# Side-chain replacements in a nanobody against a Bacteroides transcriptional regulator

The target was a helix-turn-helix transcriptional regulator from Bacteroides.

Target sequence: MDWNFISTVKRHVENNIDNQSFNVETLCSLMGMSRTSFYNKLKSLTDQAPADYIRLIRLEYAIRLLKEGEHNITEISEMTGFNDARYFRQVFKKHFNVSPSQYGKKIREHR

Starting nanobody (VHH) binder, numbered sequentially along the chain: QVQLVESGGGLVQPGRSLRLSCAASGYTLEDKPVAWYRQAPGKQRELVASIISLLITIYADSVKGRFTISRDNGKNTVYLQMNSLKPEDTAVYYCNVDEGKYWGQGTQVTVSS

The two are predicted to dock like this:
């Protein structure tokens, strides 16, 4: 069932969320699939290339940490497996059109 | 006690729209995977749409561009907006939360002239 595939992929990424060396090759290995087969299946189901999928899950975890308000941006980038805070800010701003700091402040004010 | 209550089903003509709702109680839906499944008579239950993470949503090919899954965390509710309904969309629609952990009782959607 395709739902089991998606759940398993997500679990592998989540279990490695802070691992900066975790990449598409590692994920394919954990899934027991060739890169081509994995790419095609993941892209068909989620409309995401594998690298983009990993990045999106990392961003999701970053949002959870921003909501908590207990870590600075550098710490959050490390805890979510980004190479550095500058890259994290760029990726975050591309998706959310605001900086991580502004996003976190806005979420906490809504609480 | 966790409860998922689907609503919004009914009998509609082809080309019309319906909005299904799944209200959860006893369980907070925020940041949990949520999905809609459907089962037509004589067929296996199939995935229709899912929010698998905050940023990633998937759809069955047969409903892409016509159906939209969404979530309102303030109301602890998941929605399925179904536009341009076709007779082949006729099924019982089930809400699912947390990757199969919790299921609703289902709501019937019938698309017929």
């Amino acid at each position: 069932m395709d739902w089991n595939f998606i759940s398993t992929v997500k679990r592998h990424v989540e279990n490695n969320i802070d691992n900066q060396s975790f990449n598409v090759e590692t994920l394919c290995s954990l899934m027991g699939m060739s890169r081509t087969s994995f790419y095609n299946k993941l892209k068909s189901l989620t409309d995401q290339a594998p690298a983009d999928y990993i990045r999106l899950i990392r961003l999701e975890y970053a949002i959870r940490l921003l909501k908590e308000g207990e870590h600075n941006i550098t710490e959050i980038s490390e805890m979510t497996g980004f190479n550095d805070a500058r890259y994290f800010r760029q990726v975050f701003k591309k998706h959310f059109n605001v900086s991580p700091s502004q996003y976190g402040k806005k979420i906490r004010e809504h609480r | 006690q966790v409860q998922l209550v689907e609503s919004g089903g009914g009998l509609v003509q082809p080309g019309r729209s319906l909005r299904l709702s799944c209200a959860a109680s006893g369980y907070t839906l925020e940041d949990k995977p949520v999905a809609w499944y459907r089962q037509a008579p004589g067929k296996q239950r199939e995935l229709v749409a899912s929010i698998i993470s905050l940023l990633i949503t998937i759809y069955a090919d047969s409903v892409k561009g016509r159906f939209t899954i969404s979530r309102d965390n303030g109301k602890n509710t998941v929605y399925l907006q179904m536009n341009s309904l076709k007779p082949e969309d006729t099924a019982v629609y089930y809400c699912n939360v947390d990757e199969g952990k919790y299921w609703g009782q289902g709501t019937q959607v019938t698309v017929s002239s």

All structures and binding effects were predicted by computation, not measured.

## CDR3 beside target Trp3

E99V replaced the binder's CDR3 residue Glu99, which lay against target Trp3. The complex bearing E99V was predicted to be tighter than the starting one, and this variant became the incumbent, the design on which further replacements were made. Val99 still touched Trp3, perhaps suiting that site by being shorter and uncharged. In CDR2, Ile52 gained contact with target Thr46 but lost a backbone hydrogen bond to Lys10, Leu55 gained packing and a backbone hydrogen bond with target Glu60, and Ile56 lost contact with target Ile57.

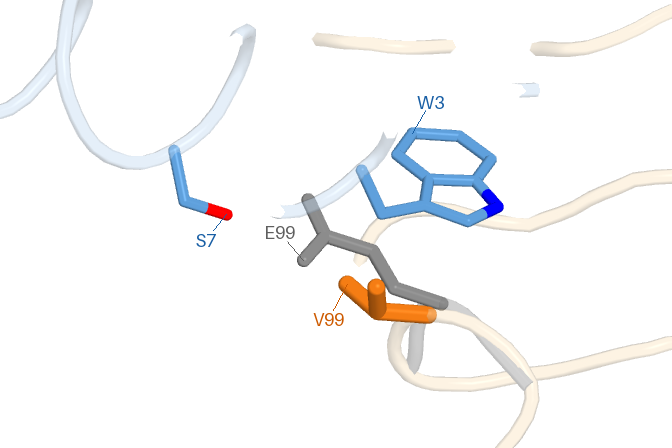
E99V with the old binder laid onto the new pose, showing the old side chain in gray, the new one in orange, and target Trp3 and Ser7 in blue. Only one of the repeated predictions is pictured each time, with dashes for its possible hydrogen bonds; the discussion ignores those that don't recur across predictions.

## CDR2 against the target helices

S50W+L55M altered binder Ser50, which grazed target Trp3, and binder Leu55, which sat among target Leu56, Leu59, Glu60, Ile63 and Phe96. For binding, the pair was predicted to be strongly detrimental. No reliable pose emerged. The bulky tryptophan or the more flexible methionine could have disturbed the fit.

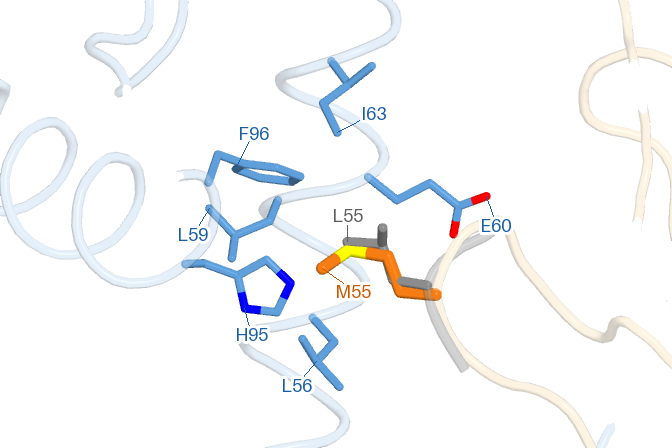
L55M with target Leu56, Leu59, Glu60, Ile63, His95 and Phe96.

I56Y placed a phenol ring where binder Ile56 had rested on target Tyr53 and Leu56. As modelled, this variant may well bind far less tightly than the incumbent. It could not be placed on the target with confidence, possibly because the long, rigid ring did not fit a space suited to a compact aliphatic group.

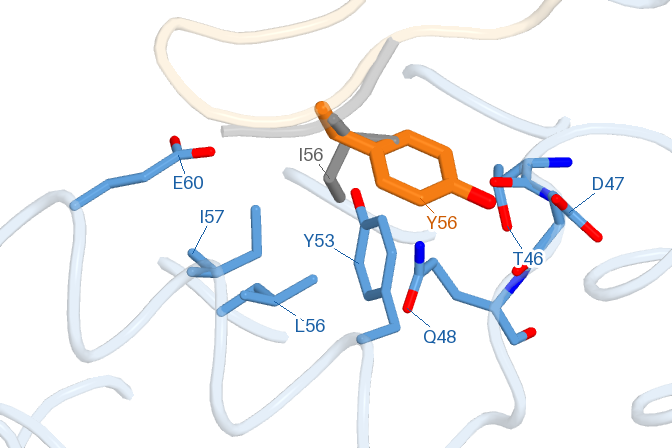
I56Y laid onto the earlier design's pose, with target residues including Thr46, Tyr53 and Leu56.

I52L+L55M changed binder Ile52, which touched target Trp3, Ile6 and Thr46, along with binder Leu55 in its largely hydrophobic patch. Binding was expected to be weaker than the incumbent's. Leu52 kept Trp3 and Thr46 but lost Ile6. Met55 retained target Leu56, Glu60 and Phe96 and reached His95, but gave up Leu59, Ile63 and the backbone hydrogen bond to Glu60. An unbranched chain may have filled the patch less well, although neither replacement was tested alone.

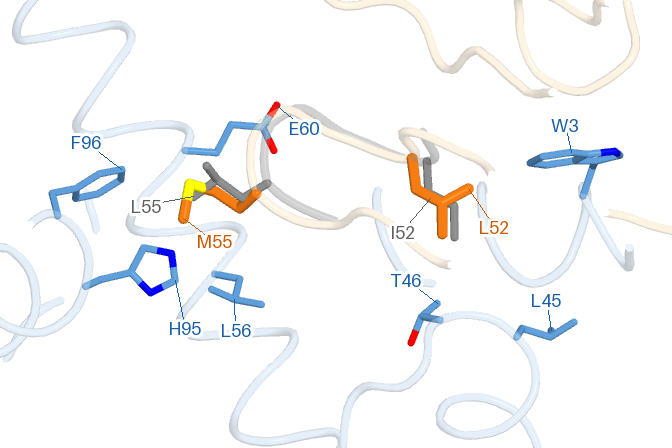
I52L+L55M with target residues including Trp3, Thr46, Glu60, His95 and Phe96.

L54R+L55H put polar side chains in place of adjacent binder leucines, both of which contacted target Glu60 and Ile63 and hydrogen-bonded to Glu60 through the backbone. The resulting complex was predicted to be much looser than the incumbent's. Its geometry was uncertain, but the cost of stripping water from polar groups at a mostly nonpolar surface offered a plausible explanation.

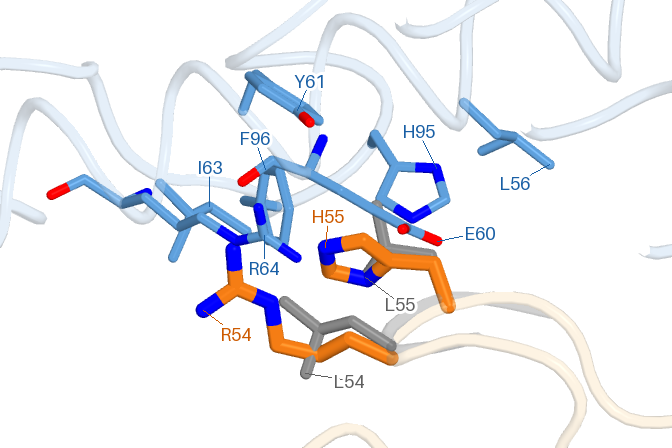
L54R+L55H laid onto the earlier design's pose, with target residues including Glu60, Ile63, Arg64 and Phe96.

I56F introduced phenylalanine at binder Ile56, the neighbour of target Tyr53 and Leu56. The replacement was computed to be highly detrimental to binding, and no dependable arrangement of the complex was found. Because phenylalanine lacks tyrosine's hydroxyl, the shared result pointed to the size or shape of the ring.

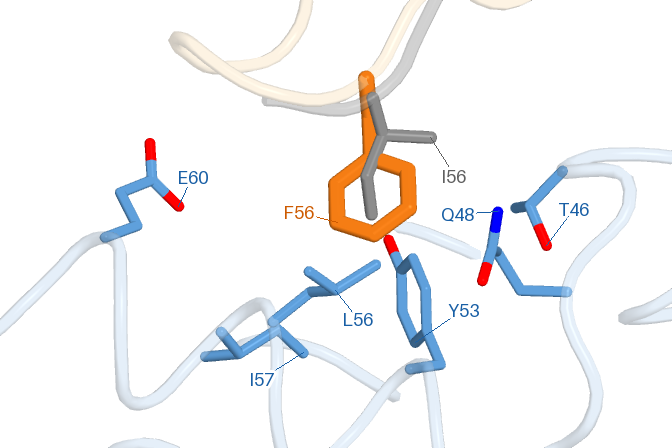
I56F with target residues including Thr46, Tyr53, Leu56 and Ile57.

S53N exchanged binder Ser53, a hydrogen-bond partner of target Glu60, for asparagine. Taken alone, this replacement was predicted to make binding far less tight than the incumbent's. The binder's position was left unresolved. Asparagine can also donate hydrogen bonds, but its longer amide may not have matched the geometry of the small hydroxyl.

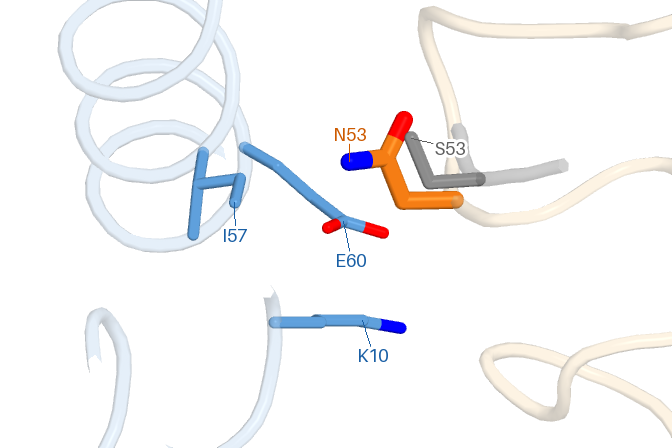
S53N with target Lys10, Ile57 and Glu60.

I56V+I58L shortened binder Ile56, beside target Tyr53 and Leu56, and moved the branch point of binder Ile58, which lay on target Met1, Leu45 and Thr46. Expected binding fell far below the incumbent's, with no trustworthy pose to inspect. Both side chains remained aliphatic, suggesting that hydrophobicity was insufficient without the appropriate shape at one or both positions.

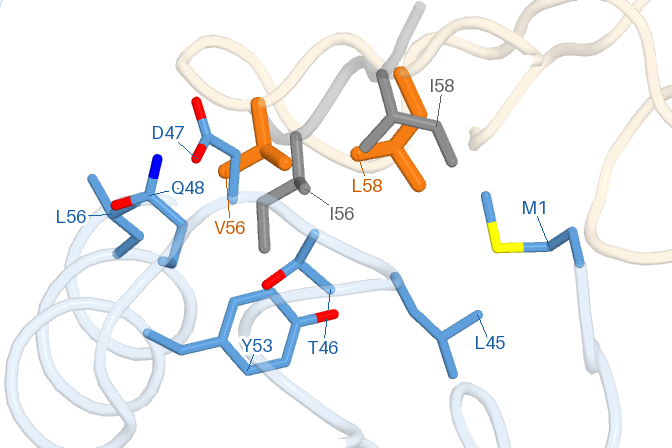
I56V+I58L with target residues including Met1, Leu45, Thr46, Tyr53 and Leu56.

L54R changed only binder Leu54, whose side chain leaned on target Glu60 and Ile63. The modelled complex was likely much looser than the incumbent's and had no well-defined pose. Arginine was therefore damaging even without L55H. Although a salt bridge to Glu60 might have seemed available, the site apparently favored leucine's nonpolar packing.

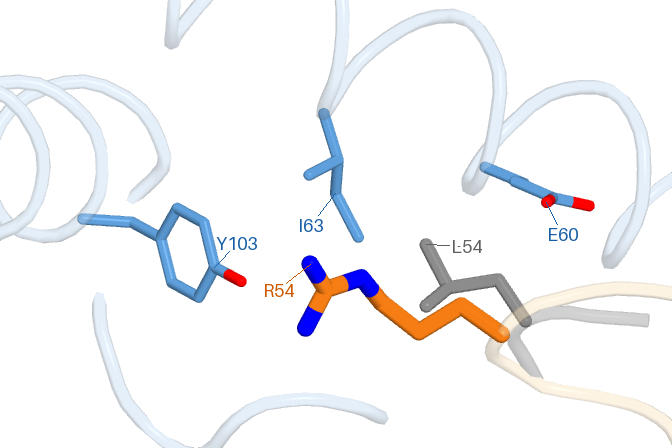
L54R with target Glu60, Ile63 and Tyr103.

L55G+V99K removed the binder side chain nestled among target Leu56, Leu59, Ile63 and Phe96, and put lysine in place of binder Val99, next to target Trp3. Together the replacements were predicted to be severely detrimental to binding. No clear binding mode was obtained. Lost packing, a more mobile CDR2 backbone and a long, charged residue beside Trp3 were all possible contributors.

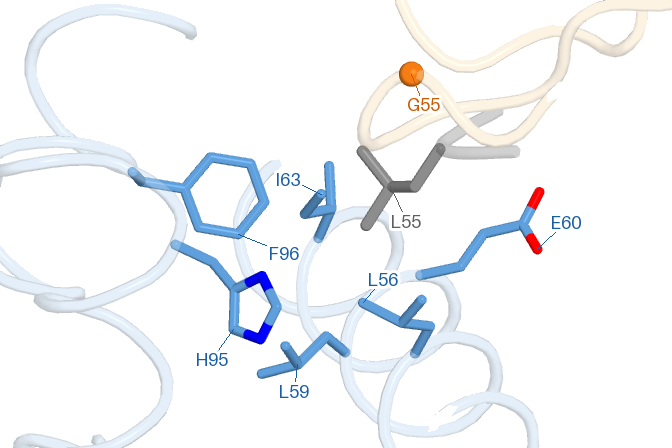
L55G with target Leu56, Leu59, Glu60, Ile63, His95 and Phe96.

I52L+L54H altered binder Ile52, against target Trp3, Ile6 and Thr46, and binder Leu54, against target Glu60 and Ile63. By prediction, this variant may well hold the target much less tightly than the incumbent, which still carried only E99V. Its contacts could not be assigned reliably. A penalty for polarity at position 54 would agree with L54R, but the histidine's effect was not isolated.

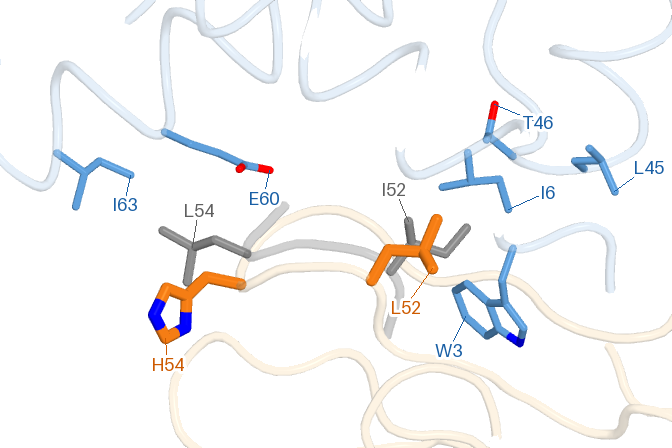
I52L+L54H laid onto the earlier design's pose, with target residues including Trp3, Thr46, Glu60 and Ile63.

## CDR2 and CDR3 around target Thr46 and Trp3

I52L+G100D combined the same replacement of binder Ile52, beside target Trp3, Ile6 and Thr46, with one at binder Gly100, which had no steady contact with the target. Binding was expected to be stronger than the incumbent's, and both replacements were carried forward with E99V. Leu52 touched Trp3 and Thr46 but not Ile6, while Asp100 only brushed Trp3. These contacts did not explain the gain, and neither replacement could be credited separately.

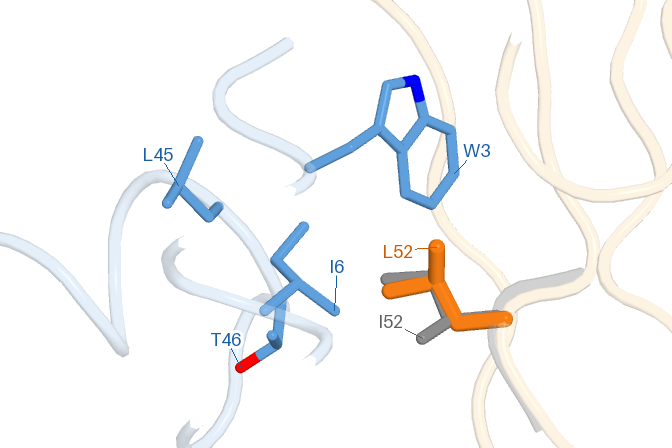
I52L with target Trp3, Ile6, Leu45 and Thr46.

I56L substituted an isomer for binder Ile56, which still lay against target Tyr53 and Leu56. The complex bearing I56L was predicted to be looser than the new incumbent's. The leucine kept Tyr53 and picked up target Thr46 and Gln48, but lost target Leu56, while binder Ile58 lost target Met1. Isoleucine's branching near the backbone probably placed the same volume more suitably.

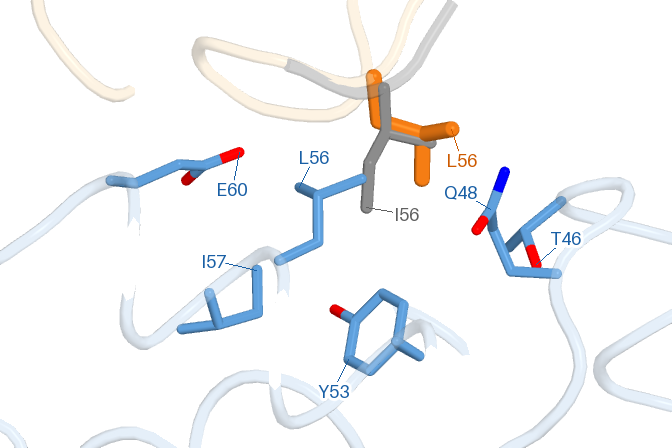
I56L with target residues including Thr46, Gln48, Tyr53 and Leu56.

V99T swapped a methyl group for a hydroxyl in binder Val99, which rested on target Trp3. For binding, the replacement was computed to be roughly neutral, and the incumbent was retained. Thr99 still contacted Trp3, binder Asp100 gained a hydrogen bond to it, and binder Leu47 reached target Met1. The added contacts brought no evident benefit. Since threonine and valine are similar in size, bulk may have mattered more here than polarity.

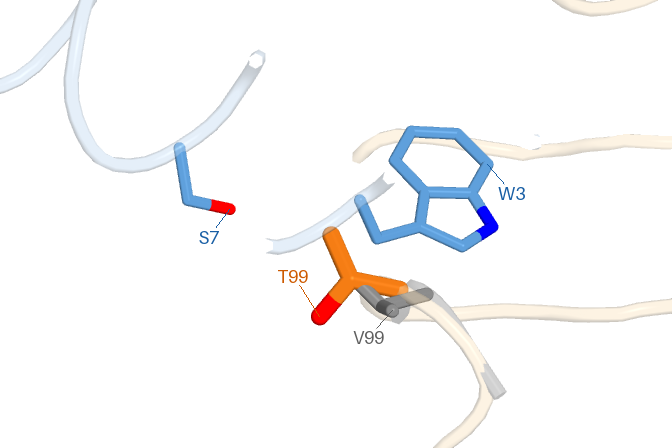
V99T with target Trp3 and Ser7.

V99G deleted the side chain with which binder Val99 contacted target Trp3. For this variant, expected binding was far stronger than the incumbent's, and it became the new incumbent. Gly99 made only marginal contact with Trp3, and binder Ile58 lost target Met1, so the contacts did not account for the improvement. Glycine may have left more room for Trp3 or allowed CDR3 a more favorable backbone conformation.

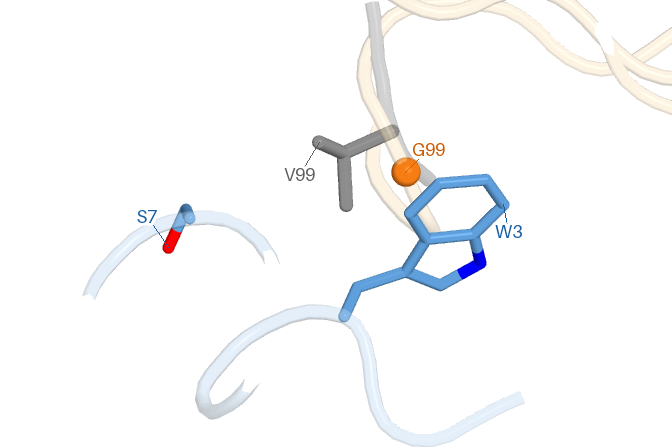
V99G with target Trp3 and Ser7.

G99L placed a branched hydrocarbon chain at binder Gly99, which had scarcely reached target Trp3. The complex was predicted to be looser than the incumbent's, so glycine was kept. Leu99 lay against Trp3, but binder Pro33 in CDR1 lost its own contact with that residue. The larger side chain may have competed with its neighbours for the tryptophan.

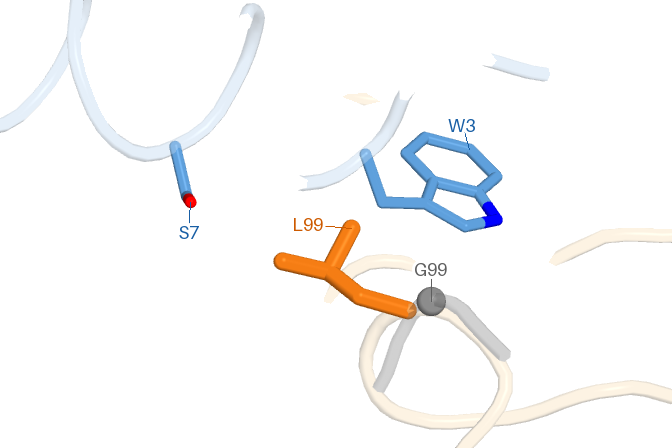
G99L with target Trp3 and Ser7.

## The interface as a whole

The best design carried I52L+E99G+G100D relative to the start. It was predicted to bind far more strongly than the starting nanobody, and its interface was modelled with confidence.

Final sequence: QVQLVESGGGLVQPGRSLRLSCAASGYTLEDKPVAWYRQAPGKQRELVASILSLLITIYADSVKGRFTISRDNGKNTVYLQMNSLKPEDTAVYYCNVDGDKYWGQGTQVTVSS

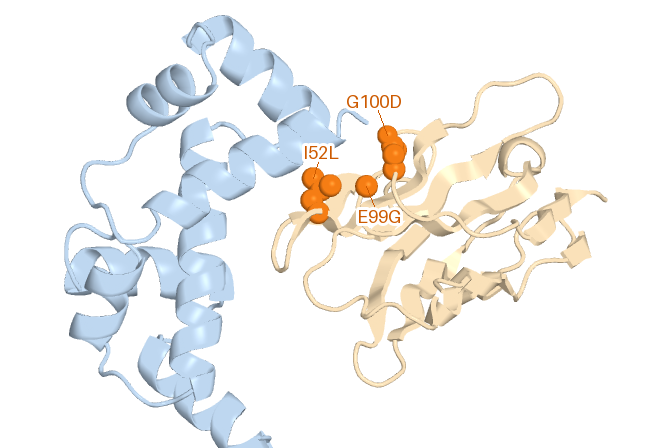
The whole final complex, with the target in pale blue, the binder in pale orange and the side chains that differ from the start as orange spheres.

The predictions favored a binder anchored by CDR2, with branched aliphatic side chains against the target helices. Binder Leu54 lay on target Glu60 and Ile63, and binder Leu55 filled the patch formed by those residues with Leu56, Leu59 and Phe96. Binder Ile56 met target Tyr53 and Leu56, and binder Ile58 met target Thr46. Target Glu60 was the polar centre, accepting hydrogen bonds from binder Ser53 and the backbones of Leu54 and Leu55. The predictions argued against asparagine at binder position 53, arginine at 54, and aromatic rings or even leucine at 56. Every variant altering Leu55 or Ile58 also fared worse, although each included a second replacement.

Around target Trp3, the favored design supplied packing from binder Pro33, Leu52 and Asp100 and a hydrogen bond from framework Tyr37, with Leu52 and Asp100 supported only as a pair. At binder position 99, the predictions favored glycine over glutamate, valine, threonine or leucine, even though each of those made fuller contact with Trp3.